Mutating a minibinder against a Carnobacteriaceae sensory transduction regulator

The target is a sensory transduction regulator from Carnobacteriaceae, or possibly one domain of it.

Target sequence: MTKITEQFEAILREKQIPLAKRQIDNGQILYNGKFQITKQHALPFGIVFDKEEGISDYQIVYHNLAFVTNFDKKAAVLELLNELNEMKSGYYRICLGADGEVYMRLLSRTSNDVVPLYEMLVTGSTIAKAVMPLIEAAAGISKPE

Starting binder sequence: MSEEEKKVRKRVKEFVAELIEAIDEDDDERIIKVFNELLEYLKENADKVPLAKHILENIERRIKKKEKDPWATIKEFAESIVILINAVLRQ

The predicted pose of the binder on its target:
């Protein structure tokens, strides 16, 4: 009865989290936000719902965890990501994209009881922050000054 | 480090600073302008300076990946380019 997106937006208002809402071509509803880690490192994230009623598939993606820019480091990064995914990423998968982006993705399902989904969003930011320096080290990227 | 590499590092850092300013201003037109100037600079130097070639190759992979992304925004793309360039410079 109450829409999934209405319940989710109610939590966002309560927590004062400003997300940009957009409906995309296939009827999916997208919410975008950004977590600013440093002045030079923004961590954008998105939540996509397949529909607003009943049981919906949803996904949460955190982008820009790191960029693997040196191809020689790809194997070391993948080995680290496998280790992290085993015990350190909770319900998220940490993946290396073809363009060198390391991102983190959760795919699941929700009813209009979206409190568990909100909890996944919050833990995602914590996991992302914890793994970013480990991934950069594996990629051969020195610490920022 | 060669003299030419030092020039490229300096110029790229200047472009990154300008890109960050345009992002902070939320000015999509300025973001596009600065990014295109950066691309042109890298292309002009890629044959002479390995660092310029390396940065350019990474940017081009990013562009190819994001070409068909219906969720992409100009600001978010530019933010990823800043991170990517800084990652190369910190290697």
């Amino acid at each position: 009865m109450t829409k999934i997106t209405e319940q989710f937006e109610a939590i966002l208002r309560e927590k004062q989290i400003p997300l940009a809402k957009r409906q995309i071509d296939n009827g999916q509803i997208l919410y975008n936000g950004k977590f600013q880690i440093t002045k030079q490192h923004a961590l954008p994230f998105g939540i996509v719902f397949d529909k607003e009623e009943g049981i919906s598939d949803y996904q949460i993606v955190y982008h820009n965890l790191a960029f693997v820019t040196n191809f020689d480091k790809k194997a070391a990064v993948l080995e680290l990501l496998n280790e992290l995914n085993e015990m350190k990423s909770g319900y998220y998968r940490i993946c290396l994209g073809a363009d060198g982006e390391v991102y983190m993705r959760l795919l699941s399902r929700t009813s209009n009881d979206v409190v568990p989904l909100y909890e996944m969003l919050v833990t995602g930011s914590t996991i992302a922050k914890a793994v970013m320096p480990l991934i950069e080290a594996a990629a051969g990227i020195s610490k920022p000054e | 480090m060669s003299e030419e590499e030092k020039k490229v590092r300096k110029r790229v850092k200047e472009f990154v600073a300008e890109l960050i300013e345009a992002i902070d201003e939320d000015d999509d037109e300025r973001i596009i302008k600065v990014f295109n100037e950066l691309l042109e600079y890298l292309k002009e130097n890629a044959d002479k300076v390995p660092l310029a070639k390396h940065i350019l190759e990474n940017i081009e992979r990013r562009i190819k990946k994001k070409e068909k992304d219906p969720w992409a925004t100009i600001k978010e793309f530019a933010e990823s380019i800043v991170i990517l360039i800084n990652a190369v410079l910190r290697q």

Every structure and binding outcome here is a prediction drawn from a modeled interface, not a measurement.

Once p.Gln91Glu is made in the starting binder, the interaction with the target is predicted to strengthen. This residue sits in the binder's C-terminal tail, where glutamine and glutamate both hydrogen-bond to target Thr69. The mutation adds a negative charge with little change in shape, while binder Glu76 loses touch with target Pro44. These contacts do not explain the gain. The design becomes the running best, and Glu91 is carried forward.

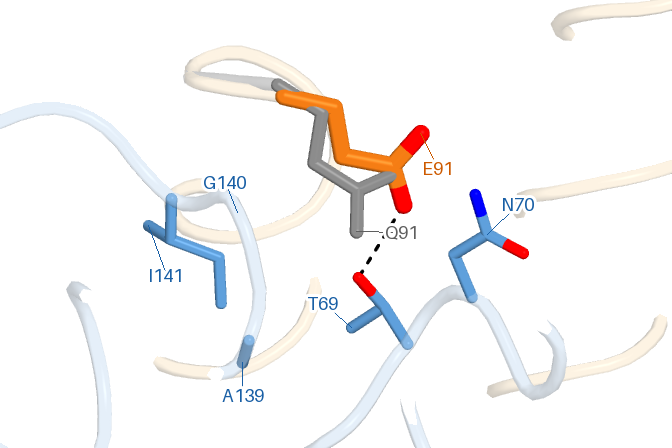
The p.Gln91Glu site near target Thr69, Asn70 and Ile141, with the old side chain in gray, the new one in orange and target residues in blue. The close-ups each come from a single predicted structure, whose polar contacts are dashed; the text goes by what most predictions agree on, which may be fewer bonds.

Assuming the binder acquires p.His54Asn, the complex is expected to be far less stable than with the running best. His54, in helix 3, only grazes target Thr69 and Asn70, yet with the smaller asparagine the binder cannot be placed reliably on the target. Such light contact does not account for so large a loss. Histidine stays.

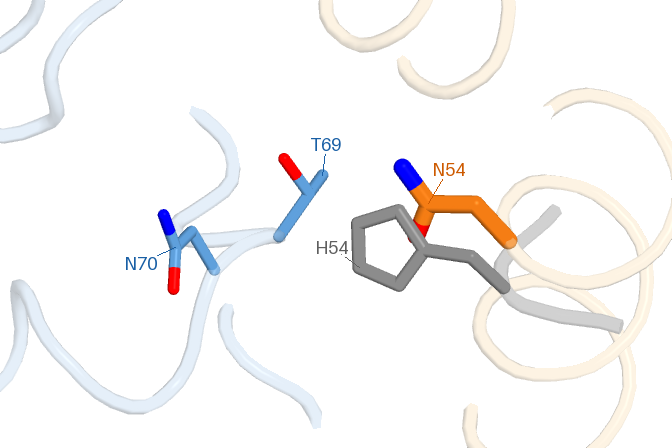
The p.His54Asn site with target Thr69 and Asn70.

Predicted binding under p.Arg90Gln is severely impaired. At the end of helix 4, Arg90 forms a salt bridge with target Glu136, lies against Ile141 and Pro144, and hydrogen-bonds to Ser142 through both its backbone and its side chain. Glutamine keeps the backbone bonds and the Pro144 contact but loses the rest, and binder Glu79, Ser80 and Val82 lose packing too. Arginine's reach and positive charge probably help hold this end of the helix in place, and it is retained.

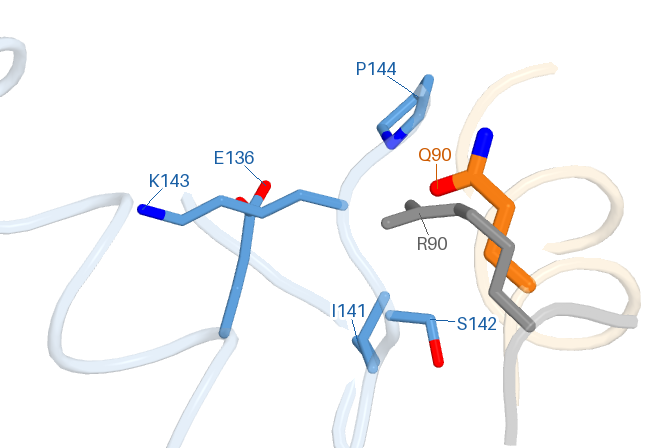
The p.Arg90Gln site with target Glu136, Ile141, Ser142 and Pro144.

Once p.Arg62Lys is made, the modeled interaction is greatly undermined. Arg62, in helix 3, rests on target Phe67 and forms salt bridges with Asp99 and Glu101. Lysine still reaches Phe67 and Asp99 but gives up Glu101, and binder Trp71 comes away from target Leu30 and Val48. Arginine's broad, flat guanidinium group can span neighboring carboxylates more readily than lysine's compact amine, which may be part of the difference. The running best is unchanged.

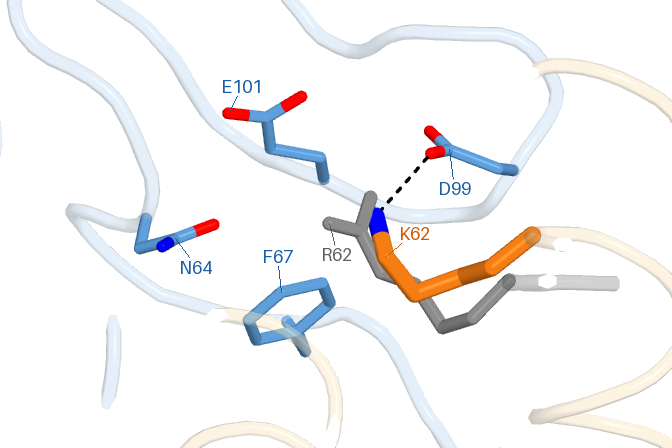
The p.Arg62Lys site with target Phe67, Asp99 and Glu101.

If the binder acquires p.Arg61Lys, the complex is predicted to be less stable. Arg61, also in helix 3, lies against target Phe71 and Asp99, whereas lysine touches only Asp99. Binder Trp71 also loses target Val48. Since the charge is unchanged, the cost plausibly comes from lost packing, including that against the aromatic ring. Arg61 is kept.

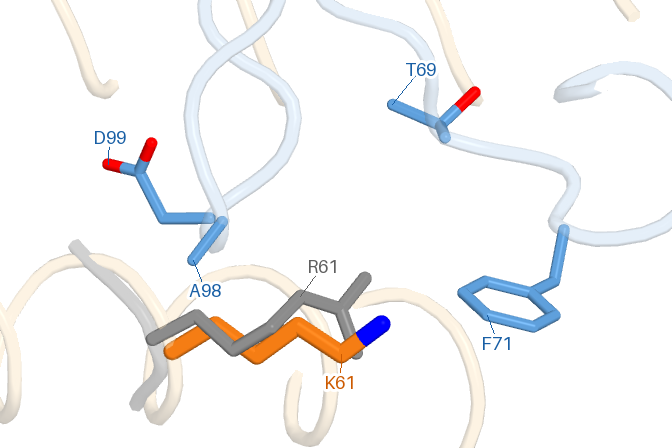
The p.Arg61Lys site with target Phe71 and Asp99.

Binding under p.Ser80Val is computed to be much weaker. Ser80, in helix 4, contacts target Phe67, and so does valine. The differences appear nearby, where binder Arg62 leaves Phe67 and binder Glu79 leaves target Ala42. A branched side chain may crowd a spot that serine fits, so extra hydrophobic surface need not help even beside an aromatic ring. The mutation is dropped.

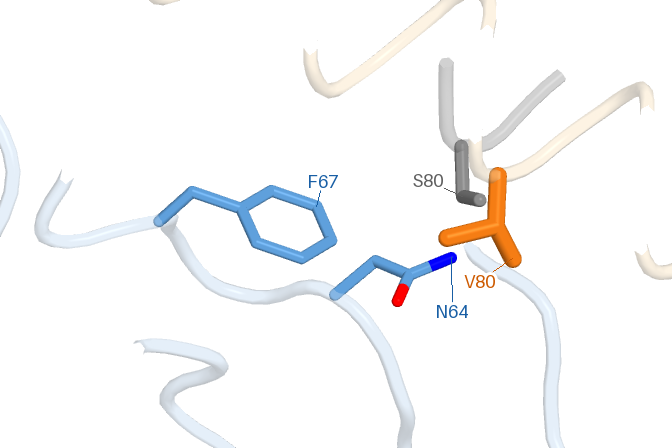
The p.Ser80Val site with target Asn64 and Phe67.

With p.Arg90Pro in place, the predicted interaction is sharply undermined. Proline merely brushes target Ser142, with none of arginine's salt bridging, packing or hydrogen bonding, and neighboring binder Glu91 loses its bond to target Thr69. Proline has no backbone amide hydrogen and restricts the chain's shape, so it may distort the helix end as well as remove the long, charged side chain. Arg90 stays.

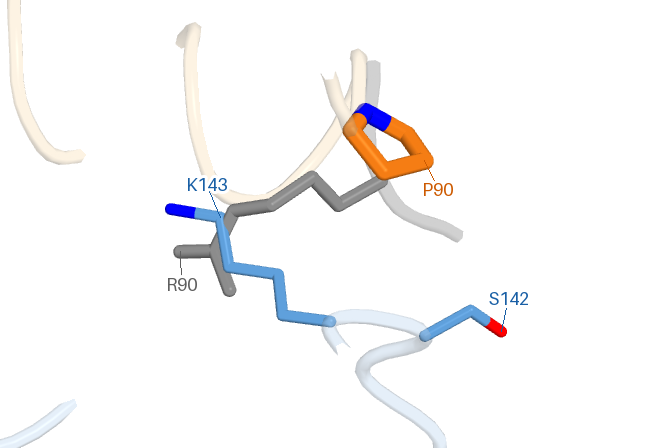
The p.Arg90Pro site with target Ser142 and Lys143, the old binder overlaid on the new pose.

Assuming the binder takes on p.Glu76Lys, the complex is expected to be less stable. Glu76, in helix 4, scarcely meets target Asn32, while lysine both packs against it and hydrogen-bonds to it. The contacts therefore do not explain the loss, though the charge reversal might contribute. A new hydrogen bond does not guarantee a better design, and this one is set aside.

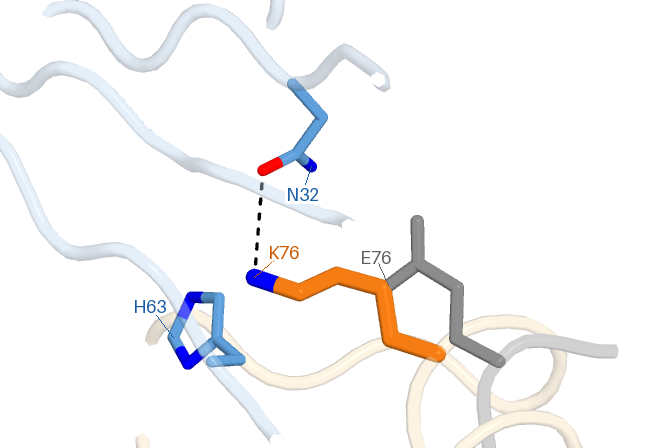
The p.Glu76Lys site with target Asn32 and His63.

Modeled binding under p.Ala87Ile is heavily impaired. Ala87, in helix 4, sits against target Ile141. Isoleucine keeps that contact and reaches target Phe67 too, but binder Glu79, Val82 and Ile83 separate from target Ala42, Gln40 and His41, respectively. The larger side chain seems to act as a wedge, gaining contact locally at the expense of the preceding helical turns. Alanine remains.

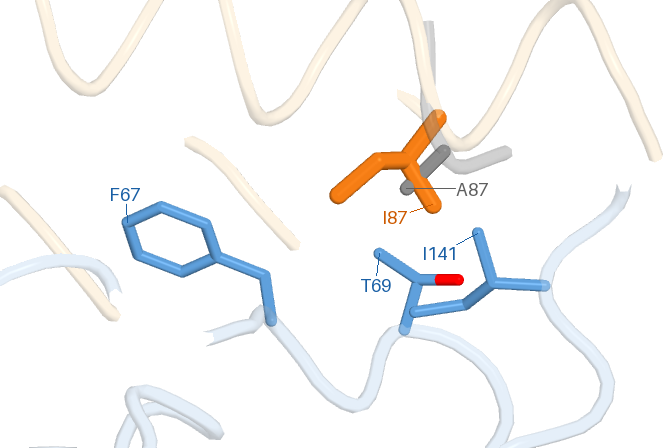
The p.Ala87Ile site with target Phe67, Thr69 and Ile141.

Once p.Ser80Trp is introduced, the interaction is predicted to be far weaker. Serine fits against target Phe67, but the tryptophan design yields no trustworthy bound arrangement, so its contacts cannot be read. Together with the valine result, this suggests that position 80 has little room for a larger, more hydrophobic residue. The running best keeps serine.

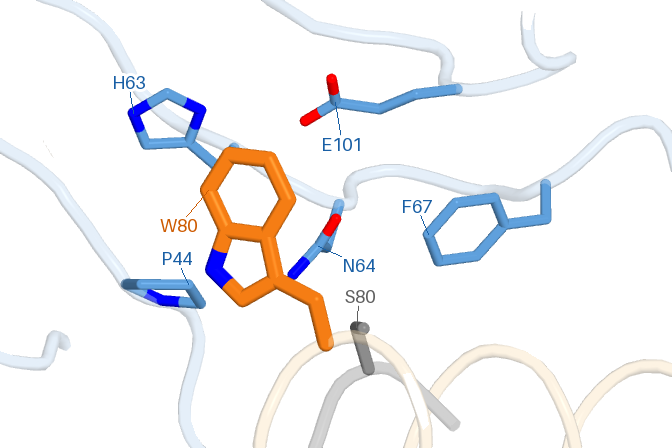
The p.Ser80Trp site with target Pro44, His63, Asn64 and Phe67.

Should the binder acquire p.Arg62Met, the modeled complex will be less stable. Methionine preserves the packing on target Phe67 but cannot form salt bridges with Asp99 or Glu101, and binder Glu79, Ser80 and Val82 lose packing. The penalty is nevertheless smaller than with lysine, so charge alone cannot explain this position. Arginine's particular combination of shape and charge appears to suit it, and Arg62 stays.

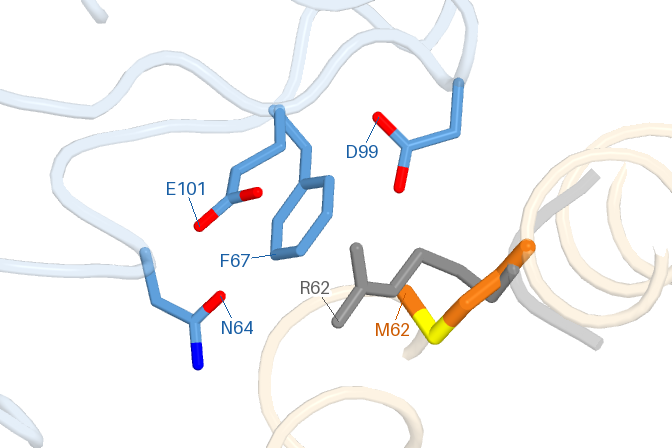
The p.Arg62Met site with target Phe67, Asp99 and Glu101.

Predicted binding under p.Trp71Leu is roughly preserved. Trp71, in the loop before helix 4, touches target Leu30 and Val48 and hydrogen-bonds through its backbone to target Arg22. Leucine loses the packing but keeps the backbone bond, while binder Lys65 loses its salt bridge to target Asp99. The large ring apparently contributes less than its size suggests. With no clear gain, the mutation is not carried forward.

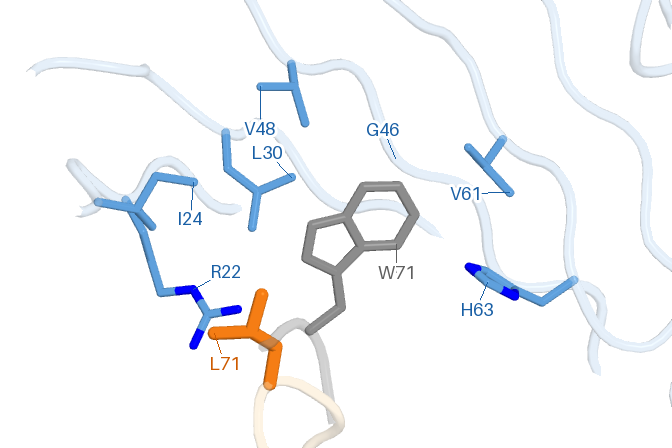
The p.Trp71Leu site with target Arg22, Leu30 and Val48.

Once p.Val82Leu is made, the computed interaction remains about as strong as in the running best. Val82, in helix 4, leans on target Gln40, which leucine only skims, and binder Trp71 gains packing against target Arg22. Either the Gln40 contact matters little or the changes offset each other. Valine is retained.

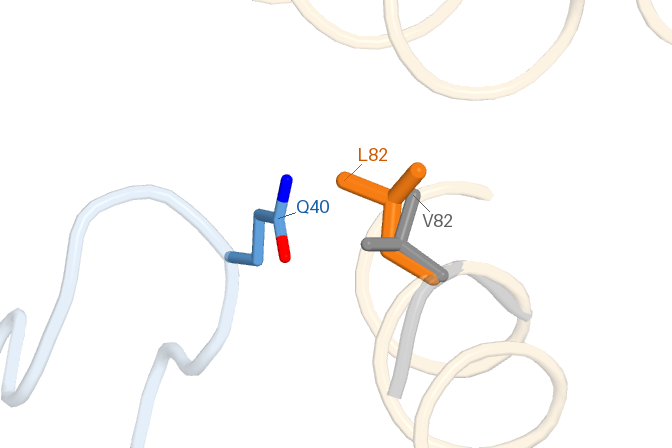
The p.Val82Leu site with target Gln40.

Assuming the binder acquires p.Arg90Ser, the complex is predicted to be much less stable. Serine keeps only the backbone-to-backbone hydrogen bond with target Ser142 and does not reach Glu136, Ile141 or Pro144. As with glutamine and proline, binder Glu79 and Val82 also lose packing. That shared pattern supports a role for the arginine side chain as an anchor for helix 4, and it stays.

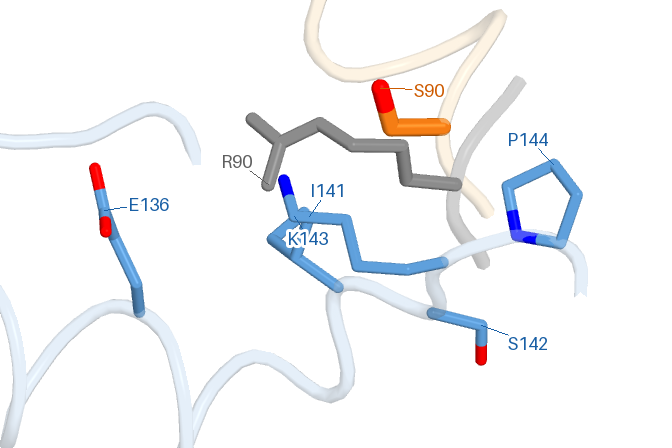
The p.Arg90Ser site with target Glu136, Ile141, Ser142 and Pro144.

Binding under p.Lys65Gln is expected to be essentially preserved. Lys65, in helix 3, both packs against target Asp99 and forms a salt bridge with it, and glutamine keeps only the packing. This charge pair may be dispensable because binder Arg62 already pairs with Asp99. The running best does not change.

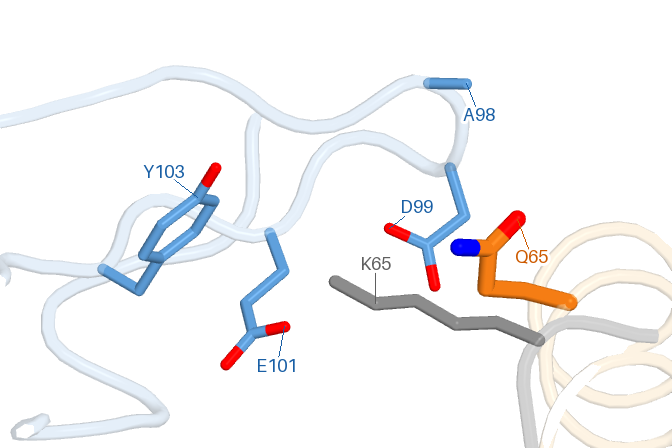
The p.Lys65Gln site with target Ala98, Asp99 and Glu101.

Once p.Ile83Val is made, the predicted interaction is strengthened. Ile83, in helix 4, contacts target His41, Asn64 and Phe67. Valine, one carbon smaller, keeps His41 and Phe67 and releases Asn64. Binder Arg62 gains packing against target Glu101, as does binder Asn86 against target Gln40, although the salt bridge from binder Lys65 is lost. Trimming the side chain may let the surrounding surfaces settle closer. This design, carrying Val83 and Glu91, becomes the running best.

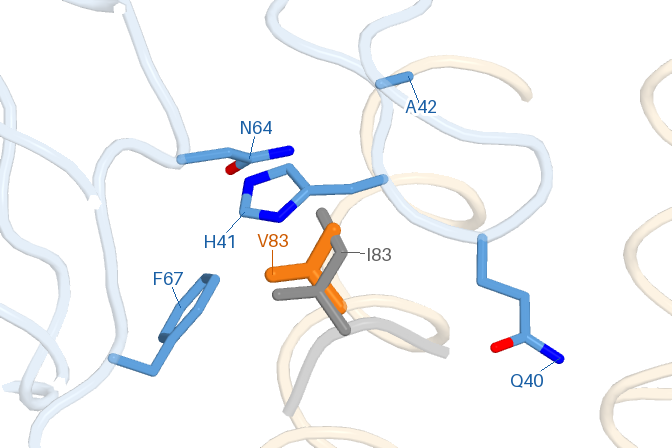
The p.Ile83Val site with target His41, Asn64 and Phe67.

If the binder then acquires p.Leu84Ile, the complex is expected to be more stable. Both isomers pack against target Phe67 from helix 4, and binder Arg62 gives up its recently gained packing on target Glu101. Branching nearer the backbone might fit the ring better, but the contacts show no clear cause. Ile84 joins the running best.

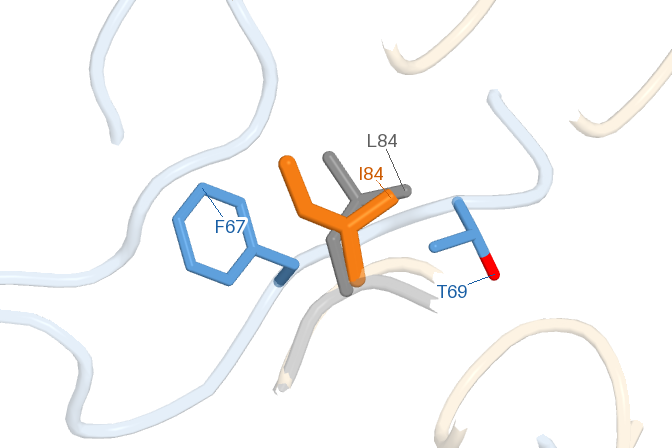
The p.Leu84Ile site with target Phe67 and Thr69.

The best design overall is p.Ile83Val + p.Leu84Ile + p.Gln91Glu. It is predicted to bind far better than the starting binder, and its interface is modeled with confidence.

Final binder sequence: MSEEEKKVRKRVKEFVAELIEAIDEDDDERIIKVFNELLEYLKENADKVPLAKHILENIERRIKKKEKDPWATIKEFAESIVVIINAVLRE

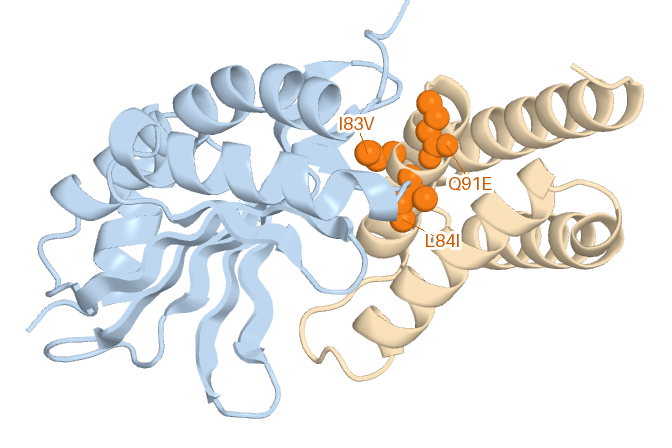
The whole final complex, with the target in pale blue, the binder in pale orange and the side chains of p.Ile83Val + p.Leu84Ile + p.Gln91Glu as orange spheres.

Against this target, the predictions favor a binder that combines arginine anchors with closely fitted packing around target Phe67. Arginine is preferred at binder position 90, facing target Glu136 and the loop from Ile141 to Pro144; at 62, facing target Phe67, Asp99 and Glu101; and at 61, facing target Phe71 and Asp99. Along helix 4, they favor small residues at 80 and 87, serine and alanine, with branched hydrophobic ones between them, valine at 83 and isoleucine at 84. They also favor binder His54, Glu76 and Glu91, for reasons the contacts leave open, while positions 65, 71 and 82 tolerate the one replacement tried at each. The predictions argue against replacing the anchoring arginines, even with lysine at 61 or 62, against reversing the charge at 76, and against adding bulk at 80 or 87.